# Designing a nanobody against a MoaD/ThiS family protein

The target, a MoaD/ThiS family protein from the Nitrospinae/Tectomicrobia group: MKIQLRLYADFEEKMPSTLEEDGSASIEFEKGAEVKDILDRYKISYEDAYVILLNGRHAKKETLLIEGAELCIFPPVVGG

The starting nanobody (numbered sequentially, not by an antibody scheme): EVQLVESGGGLVQAGGSLRLSCVASGITIRHSILAWYRQPPGNERDWVATIFQDWLAYADSVKGRFTVSRDNAKNTLYLQMNSLEPEDTATYYCWDIYHDIWGQGTLVTVSS

Co-folded model of the target and the binder:
């Protein structure tokens, strides 16, 4: 399956080297993968994945990925 | 005191429009991730829309009918609801996801 990945703020340095014009990356995973499988691949701790959006909807690390979905991952709010 | 307060709900006929407001106090919403959810009678809260900076997303059931926006100077999140249907009947909640604060909700009833 393919998804569009966006890693924000301090996670941006973990993005793949090949990016789309909008700054997202198309990545492939096995059918049935969860958000946590992406966190594991990009070495993002589950506590650091503070806000997760799948197609704009708030999601959890156990949420199943959807073919062609946009996955956005945000670190905790800095300074707060 | 930190809170979000929704307003603008009410009774409207099918095909009508409403504009909901969510006013924040005690926090600034400018850089946060903000969302609208709704809870139909007897059901769980369901996602409606999300806004972060210039990025917008909508549930399929409301695309083309609802528009989310914000006014940073007034610290207010808006939901413009057009072409309302009876299935849109719900209590509407705003959520500031970064601060993890929910409003208390405003009831929208759409009659046929």
């Amino acid at each position: 399956m393919k998804i569009q990945l966006r890693l924000y703020a301090d996670f941006e340095e973990k993005m793949p080297s090949t990016l789309e014009e909008d700054g997202s990356a198309s990545i492939e995973f096995e059918k049935g993968a969860e958000v946590k499988d992406i966190l594991d691949r990009y070495k993002i701790s589950y506590e650091d994945a503070y806000v997760i959006l799948l197609n704009g909807r708030h999601a959890k690390k156990e949420t199943l990925l959807i073919e062609g979905a946009e996955l956005c991952i945000f670190p905790p709010v800095v300074g707060g | 005191e930190v809170q979000l307060v929704e307003s603008g709900g009410g009774l409207v006929q099918a095909g009508g429009s409403l504009r909901l407001s969510c006013v924040a106090s005690g926090i600034t919403i400018r850089h946060s991730i903000l969302a609208w959810y709704r809870q139909p009678p007897g059901n769980e809260r369901d996602w409606v829309a999300t806004i972060f900076q210039d990025w917008l997303a909508y549930a399929d059931s409301v695309k083309g009918r609802f528009t989310v926006s914000r006014d940073n100077a007034k610290n207010t999140l808006y939901l413009q609801m057009n072409s309302l249907e009876p299935e849109d009947t719900a209590t509407y909640y705003c959520w500031d996801i970064y601060h993890d604060i929910w409003g208390q909700g405003t009831l929208v009833t759409v009659s046929s």

Every structure and outcome here is a model's prediction, and none is a lab measurement.

## Design 1: Ile33→Asn + Tyr98→Asn

The predicted effect of Ile33→Asn + Tyr98→Asn on binding is strongly detrimental. In the starting nanobody, which is the current lead, Ile33 of CDR1 rests against target Val51 and Phe74. Tyr98 of CDR3 lies against target Tyr50 and Phe74, and hydrogen-bonds to the Pro75 backbone and, through its own backbone, to Tyr50. Small polar side chains probably suit this greasy patch poorly, and the variant cannot be placed reliably.

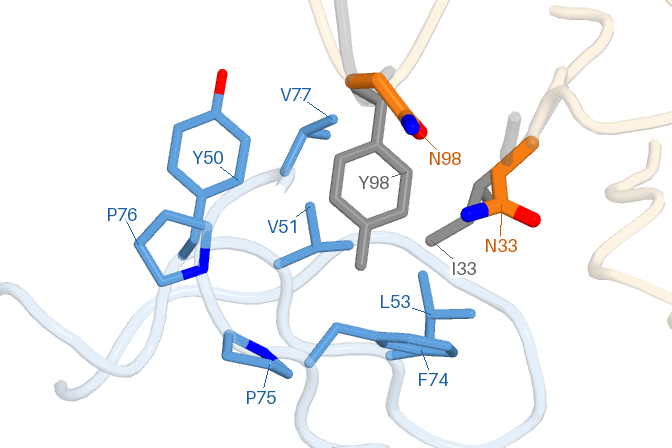
Ile33→Asn + Tyr98→Asn overlaid on the lead's pose near Tyr50, Val51 and Phe74, with old side chains gray, new ones orange and target residues blue. Throughout, dashed lines are the polar contacts of just the one model drawn; a bond that most other predictions lack is treated as absent in the text.

## Design 2: Tyr98→Val

Tyr98→Val flags a possible large affinity loss. Valine is hydrophobic, but it lacks tyrosine's reach toward target Phe74 and the hydroxyl that can bond to the Pro75 backbone. No dependable pose emerges, suggesting that this particular lead relies on those contacts.

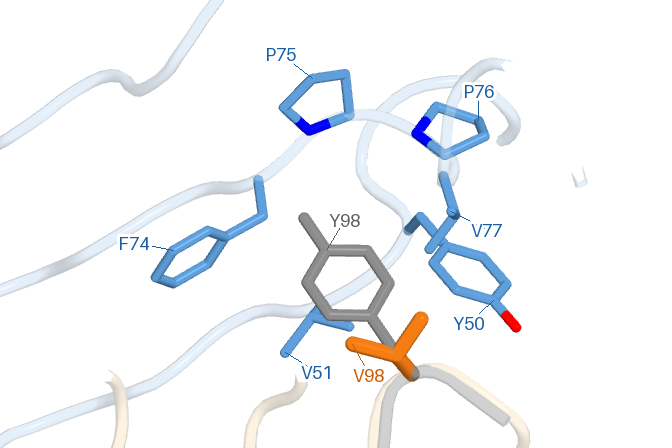
Tyr98→Val overlaid on the lead's pose near target Tyr50, Phe74 and Pro75.

## Design 3: Thr50→Phe + Tyr98→Phe

Thr50→Phe + Tyr98→Phe is predicted to make the binder far less sticky toward the target. The binder's Thr50, in CDR2, hydrogen-bonds to the backbone of target Gly56. Phenylalanine offers bulk there with no hydroxyl, and at 98 it keeps the ring but also drops a hydroxyl. Either could explain why the docking becomes uncertain.

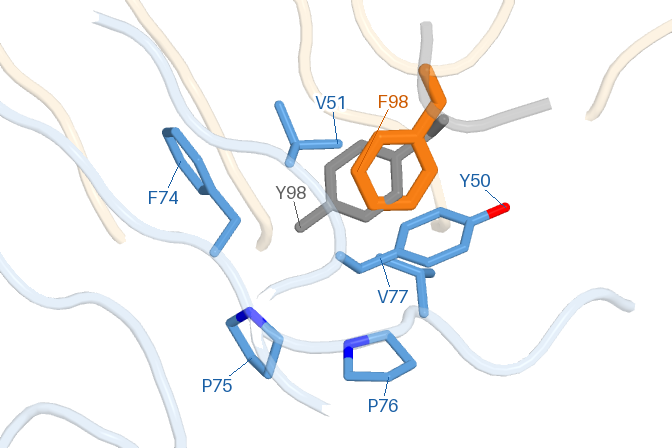
Tyr98→Phe near target Tyr50, Phe74 and Pro75.

## Design 4: Ile33→Leu + Thr50→Arg

The computed effect of Ile33→Leu + Thr50→Arg on binding is unfavorable. Leucine reshapes the side chain that meets target Val51 and Phe74. Arginine puts a long, positive side chain where threonine bonds to target Gly56, next to the target's own Arg57. Crowding or repulsion is plausible, but there is no trustworthy pose to check.

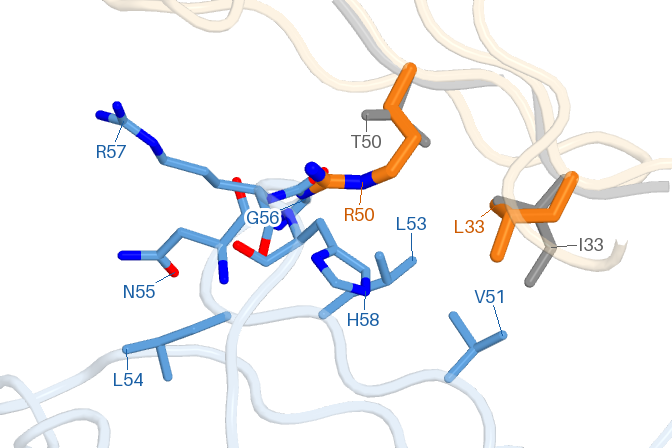
Ile33→Leu + Thr50→Arg overlaid on the lead's pose near target Val51, Gly56 and Arg57.

## Design 5: Trp55→Tyr + Tyr98→Thr

Trp55→Tyr + Tyr98→Thr points to a possible drop in affinity. Trp55, in CDR2, covers target Leu53, Gly56 and Glu70 and hydrogen-bonds to that glutamate. Tyrosine is smaller and holds its donor elsewhere, while threonine at 98 gives up the ring against target Tyr50 and Phe74. Both sites may weaken together, and the binder's position is left unresolved.

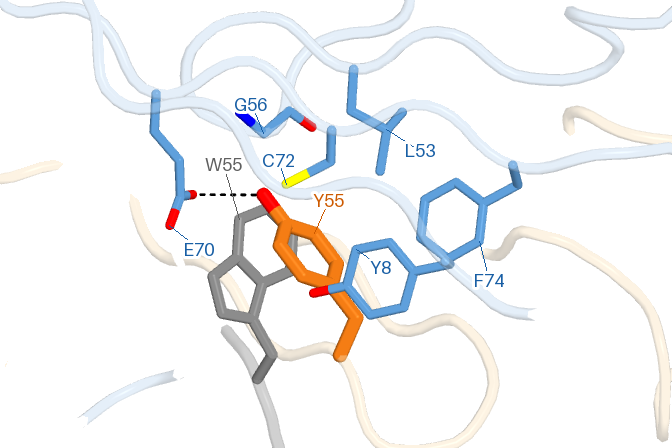
Trp55→Tyr near target Leu53, Gly56 and Glu70.

## Design 6: Arg30→Ser + Leu56→Ile

In the model, Arg30→Ser + Leu56→Ile leaves the binder about as sticky as the current lead. Neither position 30 in CDR1 nor 56 in CDR2 touches the target consistently, before or after, which likely explains the indifference. The changes are not kept.

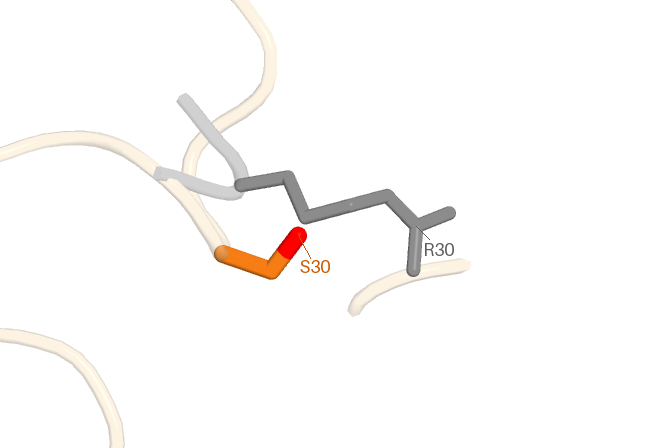
Arg30→Ser, with the old binder overlaid on the new pose and no target residue close enough to draw.

## Design 7: Ile97→Leu + Tyr98→Arg

Ile97→Leu + Tyr98→Arg has a severely detrimental effect on predicted binding. Ile97, in CDR3, sits against target Val51. Leucine moves its branch point, and arginine next door swaps a ring for a flexible charge beside target Tyr50 and Phe74. The model settles on no clear arrangement, and the two changes cannot be separated.

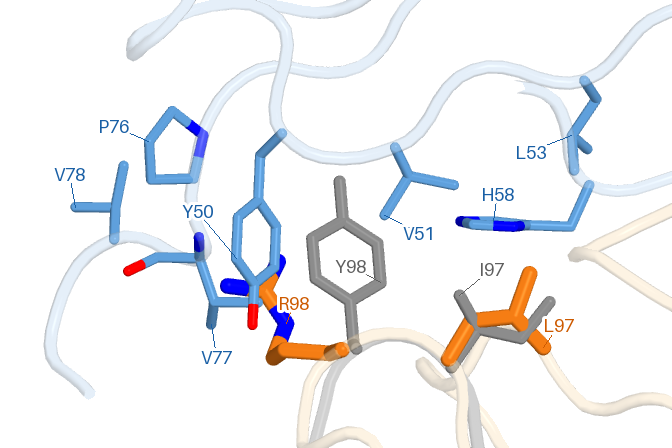
Ile97→Leu + Tyr98→Arg overlaid on the lead's pose near target Tyr50, Val51 and Val77.

## Design 8: Phe52→Ser + Tyr98→Leu

A steep affinity loss is predicted for Phe52→Ser + Tyr98→Leu. Phe52, in CDR2, nestles against target Tyr8 and Phe74, and serine is too small and polar to replace that surface. With Tyr98 also gone, Phe74 loses both of its aromatic partners, which may be why no convincing complex forms in the model.

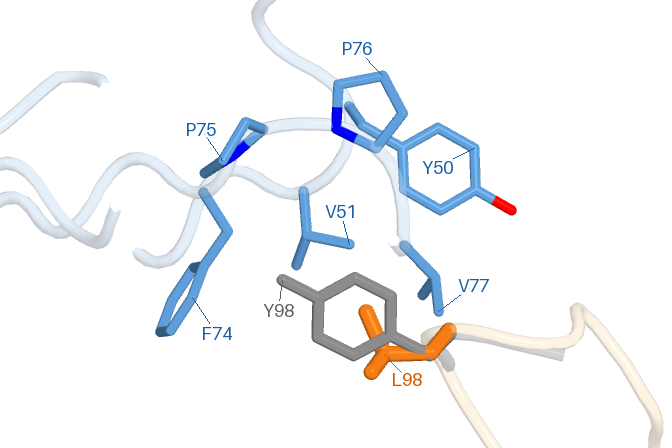
Tyr98→Leu overlaid on the lead's pose near target Tyr50, Phe74 and Pro75.

## Design 9: Ile33→Tyr + Thr50→Tyr

Ile33→Tyr + Thr50→Tyr is expected to make the binder less sticky. Large rings replace the compact side chains that meet target Val51 and Phe74 and the Gly56 backbone. There may be too little room for them, though the pose is too uncertain to show a clash.

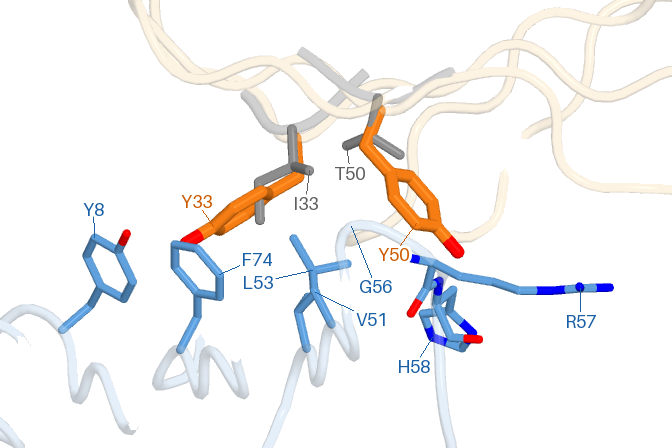
Ile33→Tyr + Thr50→Tyr overlaid on the lead's pose near target Val51, Gly56 and Phe74.

## Design 10: Ala57→Trp

The predicted effect of Ala57→Trp on binding is favorable. The binder's Ala57, in CDR2, only grazes target Asn55 and Gly56. Tryptophan spreads over both, reaches Leu53 and hydrogen-bonds to Glu70. A broad ring with an NH donor seems well matched to a hydrophobic spot bordered by an acid.

There is a trade: the binder's Trp55 gives up its Leu53 contact and Glu70 bond, and framework Asp46 loses its salt bridge to target Arg57. Even so, this becomes the current lead.

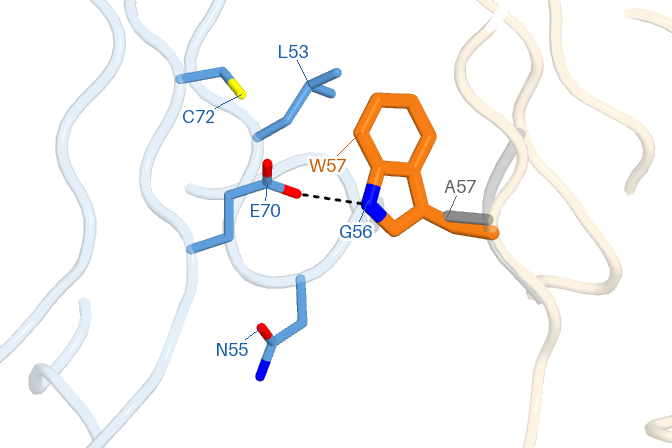
Ala57→Trp near target Leu53, Asn55, Gly56 and Glu70.

## Design 11: Thr50→Ser + Phe52→Leu

Thr50→Ser + Phe52→Leu flags a possible affinity loss. Serine keeps the bond to the target's Gly56 backbone and nestles against that residue, while leucine still touches Tyr8 and Phe74 and adds Cys72.

Elsewhere, binder Gln53 bonds to target Arg6, and binder Trp55 picks up Asp22 and Ser24. But the binder's Ile33, Trp47 and Trp57 lose touch with target Val51, Gly56 and Leu53, respectively. The new peripheral contacts apparently do not repay looser central packing.

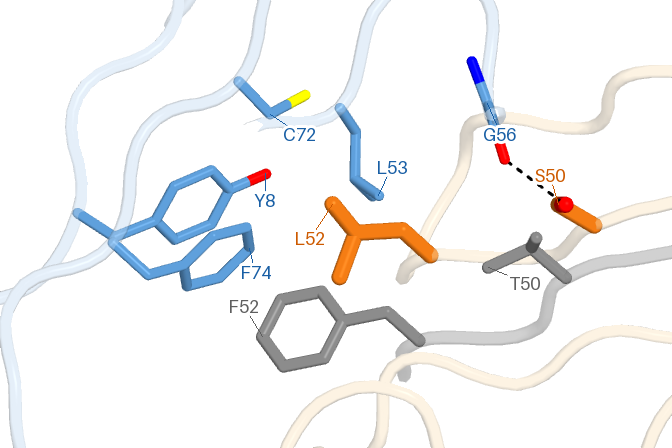
Thr50→Ser + Phe52→Leu near target Tyr8, Gly56, Cys72 and Phe74.

## Design 12: Ile33→Val

Ile33→Val leaves the binder's predicted stickiness essentially unchanged. Valine keeps target Phe74 and trades Val51 for Leu53, one hydrophobic neighbor for another. Being nonpolar and branched at the beta carbon like isoleucine probably makes it an adequate substitute. The current lead keeps Ile33.

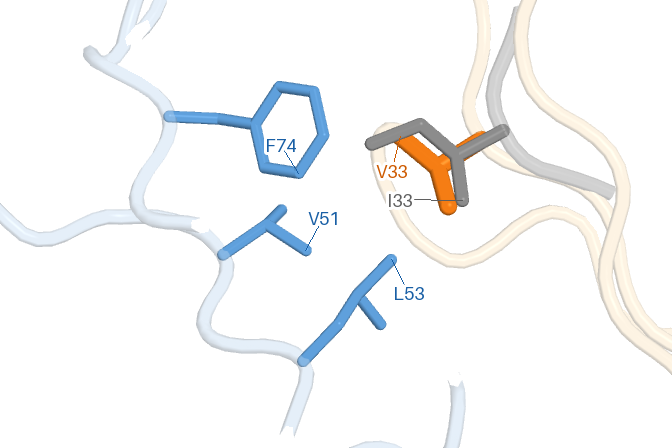
Ile33→Val near target Val51, Leu53 and Phe74.

## Design 13: Trp57→Tyr

The modelled effect of Trp57→Tyr on binding is detrimental. The binder docks differently: instead of tryptophan's site at target Leu53, Asn55, Gly56 and Glu70, tyrosine lies against Tyr8 and Glu12, hydrogen-bonding to Glu12 and the Ala9 backbone. An aromatic ring with a donor is apparently not enough, so tryptophan's size and geometry likely matter.

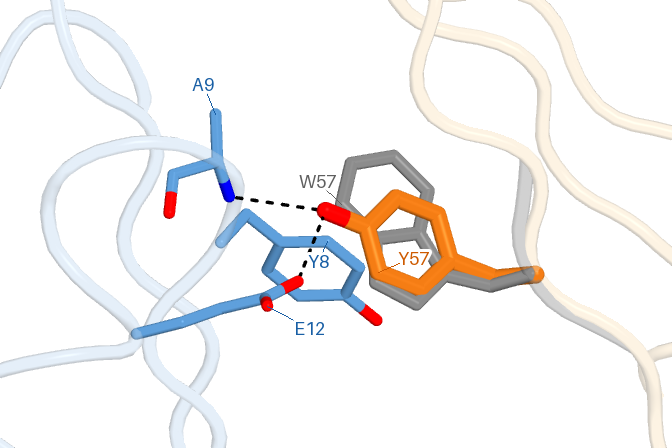
Trp57→Tyr near target Tyr8, Ala9 and Glu12, with the old binder overlaid on the new pose.

## Design 14: Ile33→Trp + Phe52→Leu

Ile33→Trp + Phe52→Leu signals a possible major loss of affinity. Both positions normally press on target Phe74. Leucine at 52 still allows a defined pose in design 11, whereas none is credible here. That casts suspicion on tryptophan's bulk beside target Val51, without isolating it.

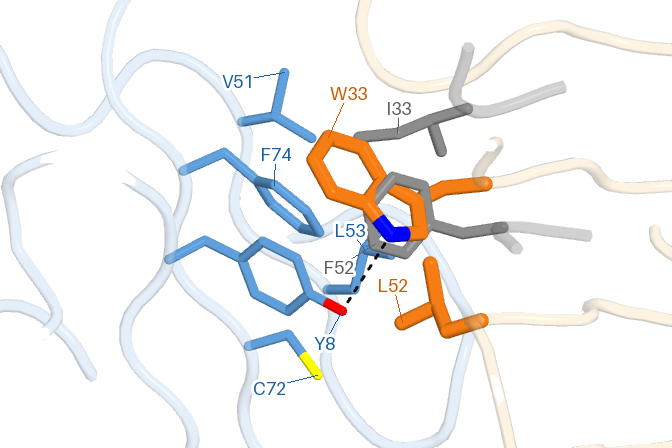
Ile33→Trp + Phe52→Leu near target Tyr8, Val51 and Phe74.

## Design 15: Trp55→Ser + Tyr98→Val

Trp55→Ser + Tyr98→Val is predicted to make the binder stickier. In the current lead, Trp55 only leans on target Arg6, and serine makes no lasting contact. Valine gives up tyrosine's packing against target Tyr50, Val51 and Val77 and its bond to the Pro75 backbone, but keeps the bond from its own backbone to Tyr50. The salt bridge from binder Asp46 to target Arg57 returns.

Tyr98→Val alone fares very badly in design 2, so context matters. Perhaps, with Trp57 anchoring the binder, shedding bulk lets it settle better, though neither change can be credited separately. Both carry forward into the new lead.

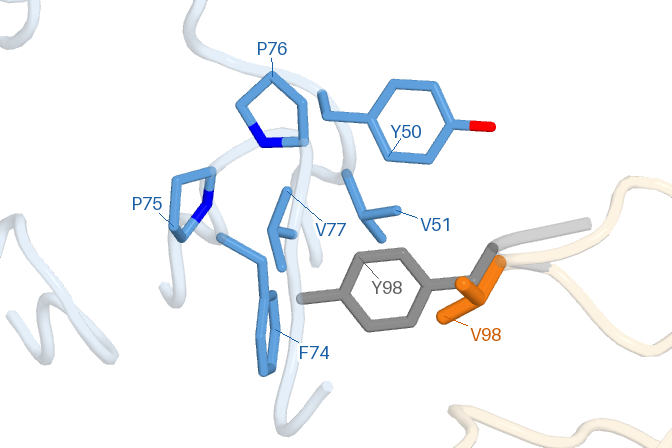
Tyr98→Val near target Tyr50, Val51, Pro75 and Val77.

## Design 16: Phe52→Ile

The computed effect of Phe52→Ile on binding is strongly unfavorable. Isoleucine keeps target Tyr8 but exchanges Phe74 for Leu53. Binder Trp57 shifts from target Leu53 to Cys72, and binder Thr50 closes in on Gly56. Since leucine at 52 also appears only in weaker predictions, this site likely prefers a flat ring against the target's aromatics to a merely greasy side chain.

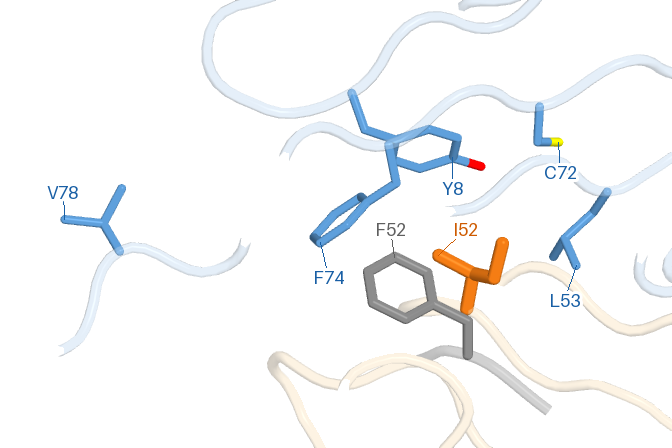
Phe52→Ile near target Tyr8, Leu53 and Phe74.

## Design 17: Val98→Ile

Val98→Ile looks like a possible no-op for affinity. Both residues hydrogen-bond to target Tyr50 through their backbone, and the extra carbon finds no new partner. In this lead, position 98 seems to contribute mainly through its main chain. Val98 stays.

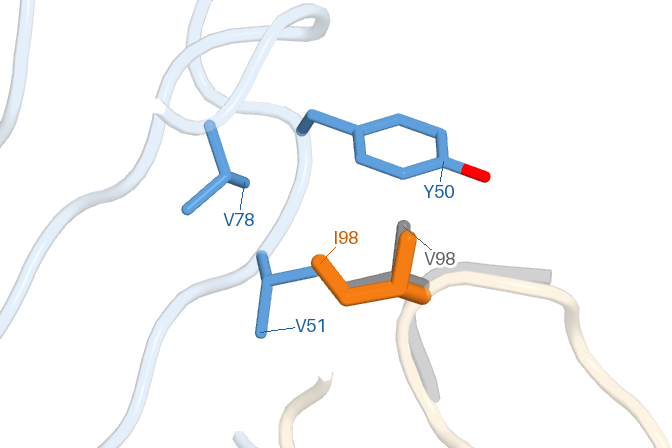
Val98→Ile near target Tyr50, Val51 and Val78.

## Design 18: Ile33→Trp + Trp57→Arg

Ile33→Trp + Trp57→Arg is expected to make the binder much less sticky. Arginine could in principle pair with target Glu70, but it lacks the broad ring that covers Leu53, Asn55 and Gly56. Tryptophan at 33 may again crowd target Val51 and Phe74. The model cannot dock this variant with any assurance.

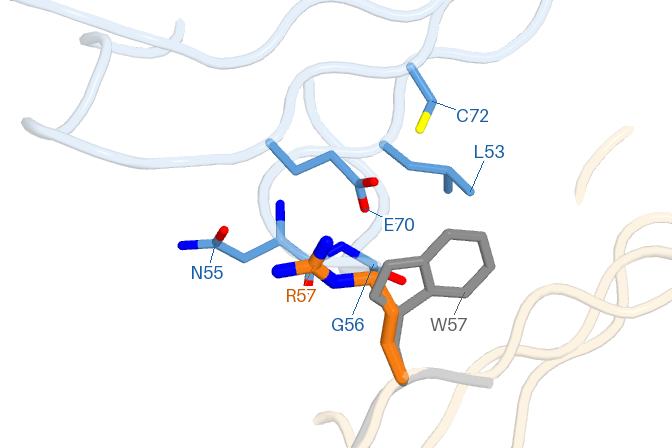
Trp57→Arg overlaid on the lead's pose near target Leu53, Gly56 and Glu70.

## Design 19: Thr50→Asn + Phe52→Val

The predicted effect of Thr50→Asn + Phe52→Val on binding is heavily detrimental. Asparagine can hydrogen-bond, but may not meet the target's Gly56 backbone as threonine does, and valine removes the ring against Tyr8 and Phe74. The placement is again doubtful. Design 16 suggests that losing the ring could be enough.

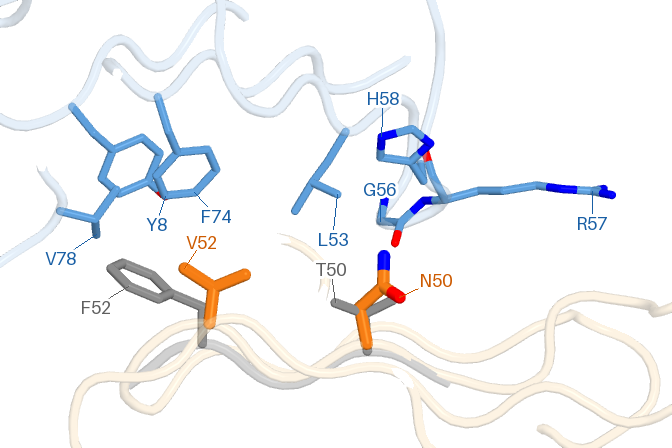
Thr50→Asn + Phe52→Val overlaid on the lead's pose near target Tyr8, Gly56 and Phe74.

## What this target wants from a binder

The best overall is design 15, carrying Trp55→Ser + Ala57→Trp + Tyr98→Val. Its interface is modelled with confidence, and its predicted binding is far better than the starting nanobody's.

Its sequence: EVQLVESGGGLVQAGGSLRLSCVASGITIRHSILAWYRQPPGNERDWVATIFQDSLWYADSVKGRFTVSRDNAKNTLYLQMNSLEPEDTATYYCWDIVHDIWGQGTLVTVSS

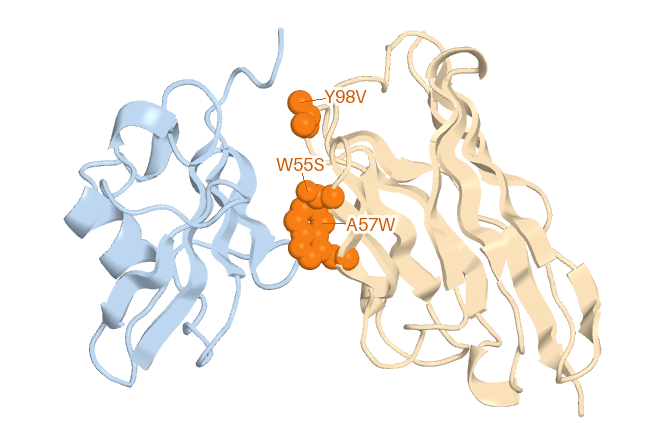
The final complex, with the target pale blue, the binder pale orange and side chains that differ from the start as orange spheres.

The predictions favor a binder that covers the hydrophobic strand residues Tyr8, Val51, Leu53 and Phe74 while gripping the loop from Asn55 to His58. The clearest preferences are tryptophan at binder position 57, lying over target Leu53 and Gly56 and bonding to Glu70, and phenylalanine at 52, against target Tyr8 and Phe74. Position 33 suits a compact branched hydrophobe, isoleucine or valine. Position 50 appears to want a small hydroxyl side chain for the target's Gly56 backbone, with threonine the best supported.

Around these, the binder's Asp46 pairs with target Arg57, Trp47 rests on Gly56 and Arg57, Trp95 on His58, and Ile97 on Val51, though none is tested alone. With Trp57 and Ser55 present, valine or isoleucine suffices at 98 and keeps the backbone bond to target Tyr50.

The predictions argue against replacing Phe52 or Trp57 and, from paired changes only, against bulky residues at 33 or 50. They also warn against trimming Tyr98 in the starting background, where every design that replaces it fares worse.